The starting design is a nanobody directed at human grifin (GRIFIN), and modelling finds no reliable position for it on that target. All structures and binding outcomes here are computed predictions, with no experimental measurement behind them.

Target sequence: MAVQSKAFCAGGLAPGWKLLVQGHADSGEDRFETNFLLETGDIAFHIKPRFSSATVVGNAFQYGRWGPEQVSSIFPLAPGEPFEIEVSWDAEHFHVYAPEHKVLQFPCRQRPLGATTRVRVLSDHCLAQVELAKRGLSWGDRGY

Starting nanobody: QVQLVESGGALVQPGGSLRLSCAASGFTFSDYAMRWYRQAPGKEREWVATISSDSGYTSYADSVKGRFTISRDDARNTVYLQMNSLKPEDTAVYYCTTEGFYDSGTFDYWGQGTQVTVSS

This is the structural model for those sequences.
Amino acid sequence: MAVQSKAFCAGGLAPGWKLLVQGHADSGEDRFETNFLLETGDIAFHIKPRFSSATVVGNAFQYGRWGPEQVSSIFPLAPGEPFEIEVSWDAEHFHVYAPEHKVLQFPCRQRPLGATTRVRVLSDHCLAQVELAKRGLSWGDRGY
Amino acid sequence: QVQLVESGGALVQPGGSLRLSCAASGFTFSDYAMRWYRQAPGKEREWVATISSDSGYTSYADSVKGRFTISRDDARNTVYLQMNSLKPEDTAVYYCTTEGFYDSGTFDYWGQGTQVTVSS
């Protein structure tokens, strides 16, 4: 699996930002993940769709070990179809959305978000867009 | 077919030095951070050191700071761990790994490890 996108966030993650990933699910392989990384290589938030179980897994990797998984049965991908996943965050949670679905809400297990300085998307699927952006301030703000 | 092969482990006396190597293949090595972990008998595997993909950042567990140095050679797809001032508590099997392809409960890209023993 190859890195398809990475970003460095000087000063770390701040509330009011989101990551948007759009792509096309390949033949149902579990070779897609997004990692929010600290400079130590620890993972503040790992999110991975598992086609084999039709679940979305969230976890964190700290001090050389994975914590307990948080598993969602809301699975917004289908083999051979386009997909869209949005990750946003506040001081207490990472929030994962797909169109018309809240997929997962993952409590932050680590220090303040400011220690998380890198985002990396790994995929064998075809990705159309990977974008780190500030959430809009239009009417009907999504509330995160 | 990611492969990681650790080498350089040996028996050394306290205060001695040793350099471990990890040869990587099956992925674009220069795109990934590399890490060293170790596992002492009867203990959980613990993080030792990390080097970023561009070598611009290194970090270390408190127990090894000032004694261990992680480095990488992207032309040879190899990460190194220089271990100085070795202590008996450094005795462990040392593993290298990369930041990608983690799955909860599995580490699909671990090598076999290399044994370091520090004793008089």
């Amino acid at each position: 699996m190859a890195v398809q996108s990475k970003a460095f966030c000087a000063g770390g993650l701040a509330p009011g930002w989101k990551l948007l990933v759009q792509g096309h699910a390949d033949s149902g392989e579990d070779r897609f993940e997004t990692n929010f990384l600290l400079e130590t290589g620890d993972i503040a938030f790992h999110i991975k769709p598992r086609f084999s179980s039709a679940t979305v897994v969230g976890n964190a990797f700290q001090y050389g070990r994975w914590g307990p998984e948080q598993v969602s049965s809301i699975f917004p991908l289908a083999p051979g179809e386009p997909f869209e996943i949005e990750v946003s965050w506040d001081a207490e949670h990472f929030h994962v959305y797909a169109p018309e679905h809240k997929v997962l809400q993952f409590p932050c297990r680590q220090r303040p978000l400011g220690a998380t300085t890198r985002v990396r998307v790994l995929s064998d699927h075809c990705l159309a867009q990977v974008e780190l952006a500030k959430r809009g301030l239009s009417w009907g703000d999504r509330g995160y | 077919q990611v492969q990681l092969v650790e080498s350089g482990g040996a028996l050394v006396q306290p205060g001695g030095s040793l350099r471990l190597s990890c040869a990587a293949s099956g992925f674009t090595f220069s795109d990934y951070a590399m890490r060293w972990y170790r596992q002492a008998p009867g203990k959980e595997r613990e993080w030792v050191a990390t080097i970023s993909s561009d070598s611009g950042y290194t970090s270390y567990a408190d127990s090894v700071k000032g004694r261990f140095t992680i480095s990488r050679d992207d032309a040879r797809n190899t990460v190194y761990l220089q271990m100085n001032s070795l202590k008996p508590e450094d005795t462990a099997v040392y593993y290298c790994t990369t930041e990608g392809f983690y799955d909860s409960g599995t580490f699909d890209y671990w090598g076999q490890g290399t044994q370091v023993t520090v004793s008089s």

Residues are numbered sequentially along each chain, not by an antibody scheme. Every replacement is in the nanobody, and each variant is built on and compared with the best design so far, the incumbent.

## Variant 1: Ser53Asp/Tyr57Ser

Ser53Asp/Tyr57Ser is predicted to be neutral for binding. CDR2 gains a negative charge and loses an aromatic ring, but the nanobody still lacks a dependable pose, so no contacts can be assigned. The starting design remains the incumbent.

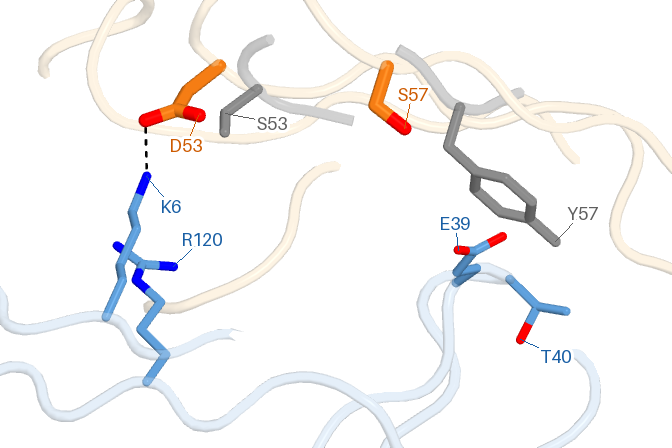
Ser53Asp/Tyr57Ser, with old side chains in gray, new ones in orange, and target Lys6, Glu39, Thr40 and Arg120 in blue. Throughout, dashed lines are the polar contacts of just the one model drawn; the text follows the consensus of the predictions, so the two can differ.

## Variant 2: Asp31Ser

The Asp31Ser variant's affinity is estimated to be as poor as the incumbent's. Removing this CDR1 charge leaves the placement on grifin unresolved, and the replacement is dropped.

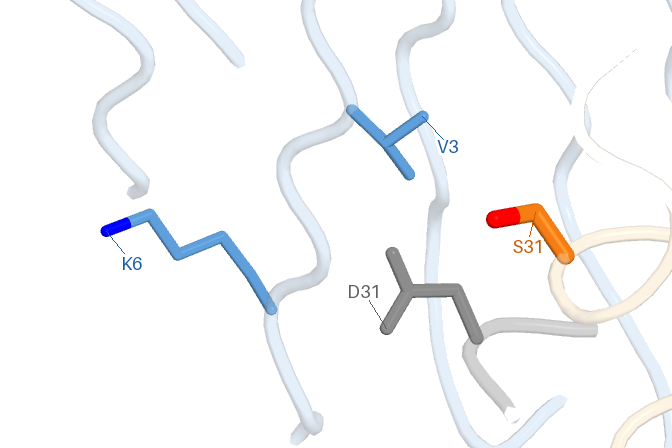
Asp31Ser with target Val3 and Lys6.

## Variant 3: Ser53Asp/Tyr57Ser/Phe101Trp

Ser53Asp/Tyr57Ser/Phe101Trp brings a predicted gain in complex formation. A defined pose emerges, with Trp101 in CDR3 lying against target Ala2, Arg31, Phe32, Glu33, Leu122, Ser123 and Asp124. In CDR2, Asp53 forms a salt bridge with target Lys6, while Ser57 makes no lasting contact.

Only Phe101Trp separates this design from variant 1, so it accounts for the gain in this background. The larger indole probably covers more of a patch formed by leucine and the aliphatic parts of polar residues. All three replacements are carried forward.

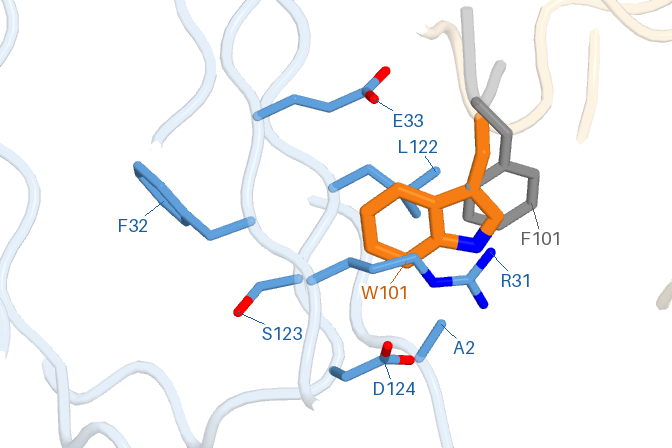
Phe101Trp with target Ala2, Arg31, Phe32, Glu33, Leu122, Ser123 and Asp124.

## Variant 4: Ser57Gln/Trp101Gln/Ser104His

Ser57Gln/Trp101Gln/Ser104His is expected to bind more loosely than the incumbent. The defined pose disappears. Glutamine lacks the broad ring surface of Trp101, and histidine displaces CDR3 Ser104, which in the incumbent hydrogen-bonds to target Asn59 and Glu69 and, through its backbone, to target Arg50. Losing the indole is a plausible cause, although the three effects cannot be separated. None of the replacements is kept.

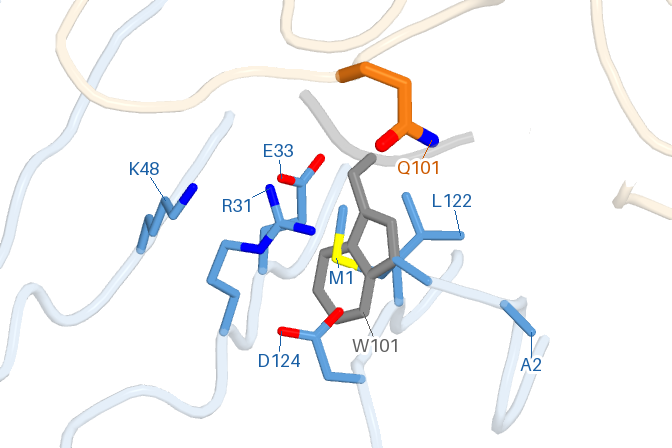
Trp101Gln with nearby target residues, including Arg31, Glu33, Leu122 and Asp124.

## Variant 5: Tyr32Trp

The computed effect of Tyr32Trp on binding is unfavorable. Tyr32 in CDR1 rests against target Arg120, whereas the tryptophan variant cannot be placed reliably. The bulkier ring may fit poorly in this incumbent's arrangement, and tyrosine stays.

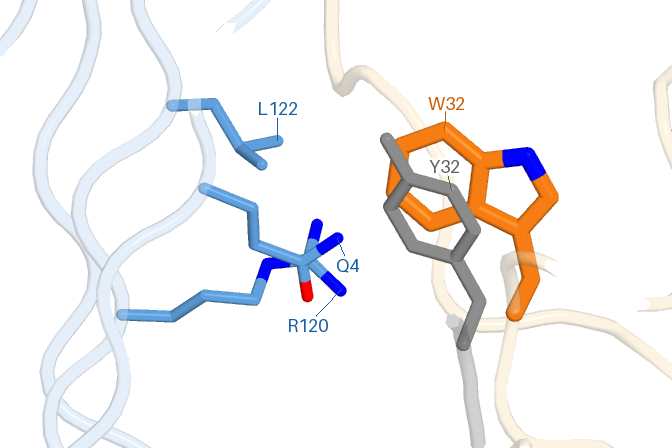
Tyr32Trp with target Gln4, Arg120 and Leu122.

## Variant 6: Asp31Ser/Tyr32Trp/Ala33Asp

Asp31Ser/Tyr32Trp/Ala33Asp is modelled as probably unfavorable for binding. The backbone hydrogen bond from binder position 31 moves from target Gln4 to Lys6, and Trp32 lies against target Gln4, Arg120 and Leu122. Where Ala33 has no stable partner, Asp33 forms salt bridges with target Arg118 and Arg120.

The pose shifts, however, and the backbones of binder Glu99 and Gly100 lose their hydrogen bonds to target Arg120. Such losses may offset the new charge pairs. The incumbent stands.

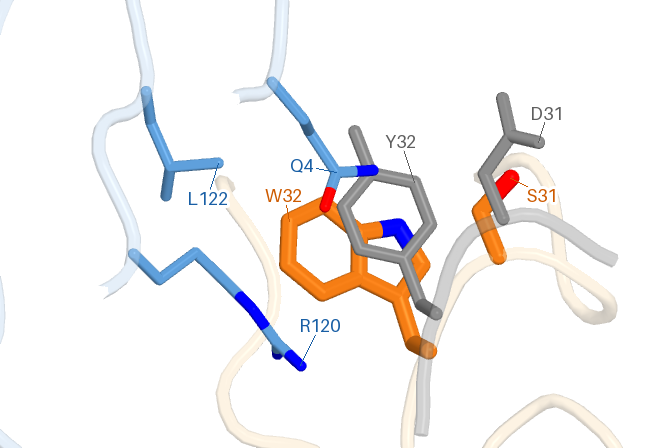
Tyr32Trp and Asp31Ser with target Gln4, Arg120 and Leu122.

## Variant 7: Thr106Gly

The Thr106Gly variant's affinity is estimated to be lower than the incumbent's. Thr106 in CDR3 only grazes target Trp66, yet without it the pose becomes uncertain. That slight contact does not explain the result, though glycine may make the loop too flexible in this background. Threonine is retained.

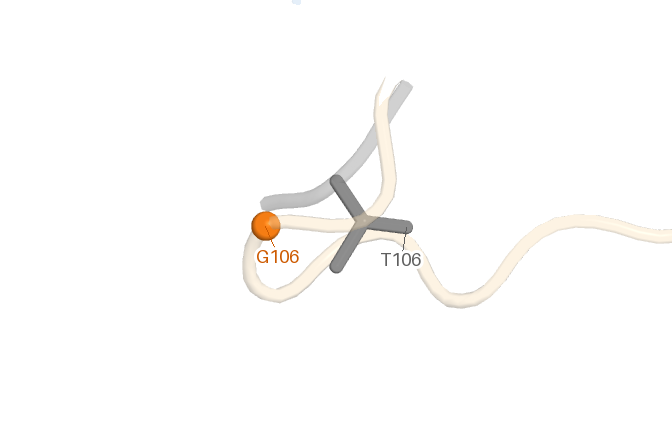
Thr106Gly, with no target residue near enough to be drawn.

## Variant 8: Thr50Tyr/Asp54Ser/Thr97Ala

For Thr50Tyr/Asp54Ser/Thr97Ala, the predicted consequence is a gain in binding. In CDR2, the hydrogen bond from Thr50 to the backbone of target Glu39 gives way to a tyrosine ring resting on target Thr40 and Gly41. The pose shifts, and binder Arg35 and Ser59 gain hydrogen bonds to this loop's backbone, while binder Tyr37 and Trp47 lose contacts with target Thr40.

Glycine leaves the loop backbone accessible, which may suit a flat ring. Binder positions 54 and 97 make no persistent contact before or after, but indirect contributions cannot be excluded. This variant becomes the incumbent.

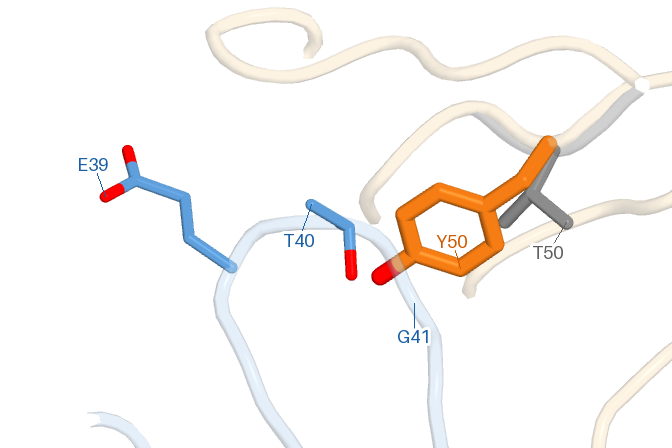
Thr50Tyr with target Glu39, Thr40 and Gly41, the old binder superimposed on the new pose.

## Variant 9: Ala33Asp/Glu99Met

Ala33Asp/Glu99Met is expected to bind far more tightly than the incumbent. Ala33 in CDR1 only brushes target Arg120, whereas Asp33 forms a salt bridge with target Arg118. In CDR3, the salt bridge from Glu99 to target Arg120 is lost, and Met99 settles against target Ile43, Phe61 and Trp66. Binder Tyr50 also gains a hydrogen bond to target Arg118, and framework Tyr37 gains one to the backbone of target Gly64.

Flexible, nonpolar methionine suits this hydrophobic cluster, while aspartate keeps an acid beside the target's arginines. The two may be complementary, since Ala33Asp brings no gain among the replacements of variant 6, but neither is tested alone. Both are carried forward.

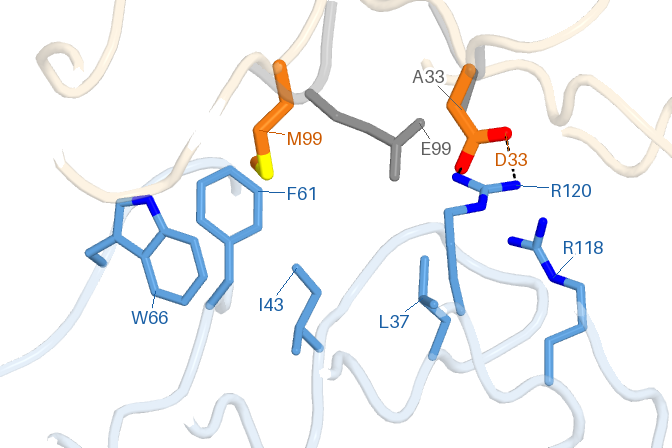
Glu99Met and Ala33Asp with target Leu37, Ile43, Phe61, Trp66, Arg118 and Arg120, the old binder superimposed on the new pose.

## Variant 10: Asp31Ser/Tyr32Trp/Ser104Arg

Asp31Ser/Tyr32Trp/Ser104Arg has essentially no computed effect on binding. Ser31 hydrogen-bonds to target Lys6, and Trp32 engages target Gln4 and Leu122, where Tyr32 now makes only a glancing contact. However, binder Asp53 loses its salt bridge to target Lys6, and Arg104 brings a positive charge near target Arg50. Gains and losses appear to cancel, and the incumbent is unchanged.

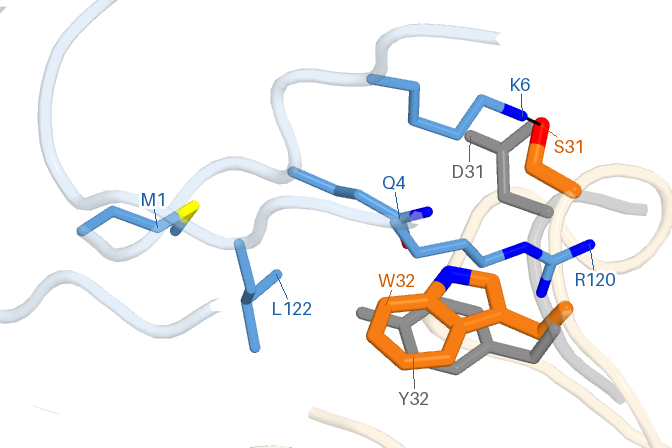
Tyr32Trp and Asp31Ser with target Met1, Gln4, Lys6, Arg120 and Leu122.

## Variant 11: Tyr50His/Ser57Asn

Tyr50His/Ser57Asn is predicted to be unfavorable for binding. His50 still covers target Thr40 and Gly41 and adds a hydrogen bond to the backbone there, but lacks tyrosine's bond to target Arg118. Asn57, like serine, hydrogen-bonds to target Glu39. Elsewhere, binder Tyr37 parts from target Gly64, and Met99 from target Ile43. Histidine's shorter reach may be responsible, although it is not tested separately. Both replacements are discarded.

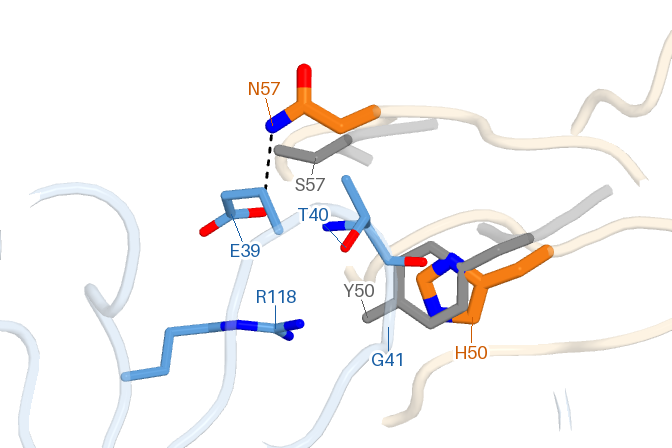
Tyr50His/Ser57Asn with target Glu39, Thr40, Gly41 and Arg118.

## Variant 12: Asp31Ser/Thr106Gly

The Asp31Ser/Thr106Gly variant's estimated affinity is close to the incumbent's. The backbone of binder residue 31 switches from target Gln4 to Lys6, and Gly106, like threonine, scarcely meets target Trp66. Glycine is tolerated here, unlike in variant 7, perhaps because the interface is now better anchored elsewhere. Neither replacement is adopted.

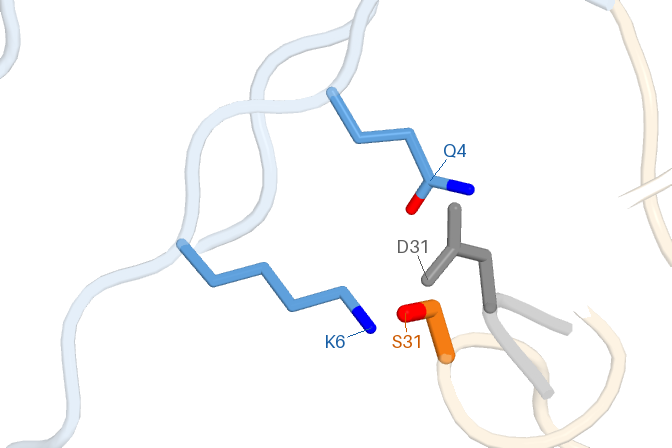
Asp31Ser with target Gln4 and Lys6.

## Variant 13: Ser104Arg

Ser104Arg makes no appreciable difference to modelled complex formation. In this incumbent, Ser104 only skims target Arg31, and the arginine makes similarly faint contact with target Arg50 and Glu69. The position appears peripheral in the current pose, and serine stays.

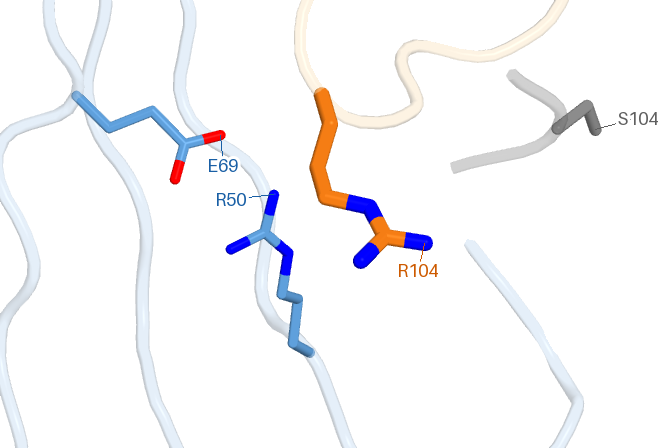
Ser104Arg with target Arg50 and Glu69, the old binder superimposed on the new pose.

## Variant 14: Asp31Ser/Ser104Arg

Asp31Ser/Ser104Arg is expected to bind more loosely than the incumbent. The backbone of binder residue 31 again trades target Gln4 for Lys6, while Arg104 presses against the like-charged target Arg50. Binder Met99 loses its packing with target Phe61 and Trp66.

Repulsion and reduced hydrophobic contact may explain the loss. The effect depends on context, since Ser104Arg alone is neutral, as is this pair together with Tyr32Trp. The incumbent is retained.

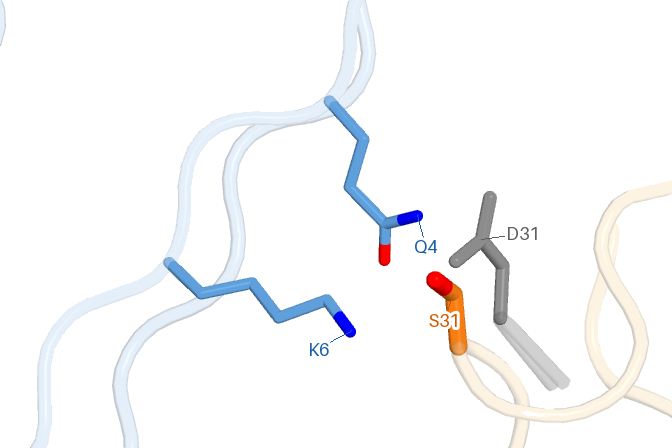
Asp31Ser beside target Gln4 and Lys6.

## The best design and what grifin favors

Variant 9 is the best design overall, carrying Ala33Asp/Thr50Tyr/Ser53Asp/Asp54Ser/Tyr57Ser/Thr97Ala/Glu99Met/Phe101Trp. It is predicted to bind far better than the starting design, and its interface is modelled with moderate confidence.

Final nanobody: QVQLVESGGALVQPGGSLRLSCAASGFTFSDYDMRWYRQAPGKEREWVAYISDSSGSTSYADSVKGRFTISRDDARNTVYLQMNSLKPEDTAVYYCATMGWYDSGTFDYWGQGTQVTVSS

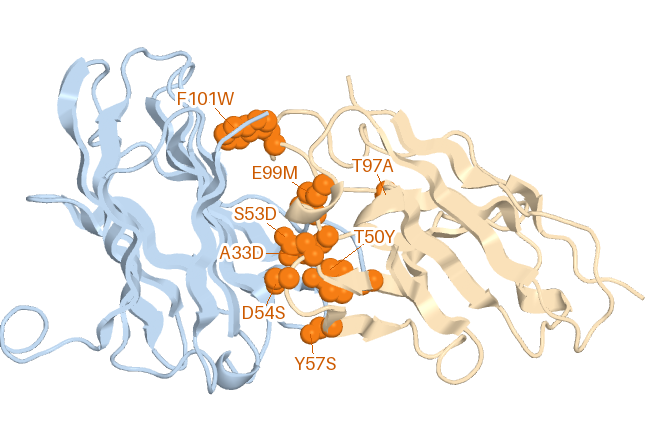
The whole final complex, with grifin in pale blue, the nanobody in pale orange and side chains that differ from the start as orange spheres.

The predictions favor two hydrophobic anchors in CDR3. Tryptophan at 101, the best-isolated gain, covers the patch around target Phe32 and Leu122, while a flexible nonpolar side chain at 99 meets target Ile43, Phe61 and Trp66. Binder Tyr102 spans a surface that includes target His46, Asn59 and Trp66, and binder Asp103 pairs with target Arg50, although neither is varied.

In CDR1 and CDR2, the favored design places acids at 33 and 53, both facing target Arg118 and the latter also target Lys6. Tyrosine at 50 supplies a ring for the target's Thr40–Gly41 loop and a hydrogen bond to its Arg118. Binder Arg35, Ser57 and Ser59 add hydrogen bonds along that loop, and framework Tyr37 and Trp47 rest on the target loop around Gly64.

The predictions argue against the combinations that remove Trp101 or Tyr50. Extra bulk at binder position 32, glycine at 106 and a positive charge at 104 are tolerated in some backgrounds and accompany losses in others, and none appears in a variant with improved predicted binding.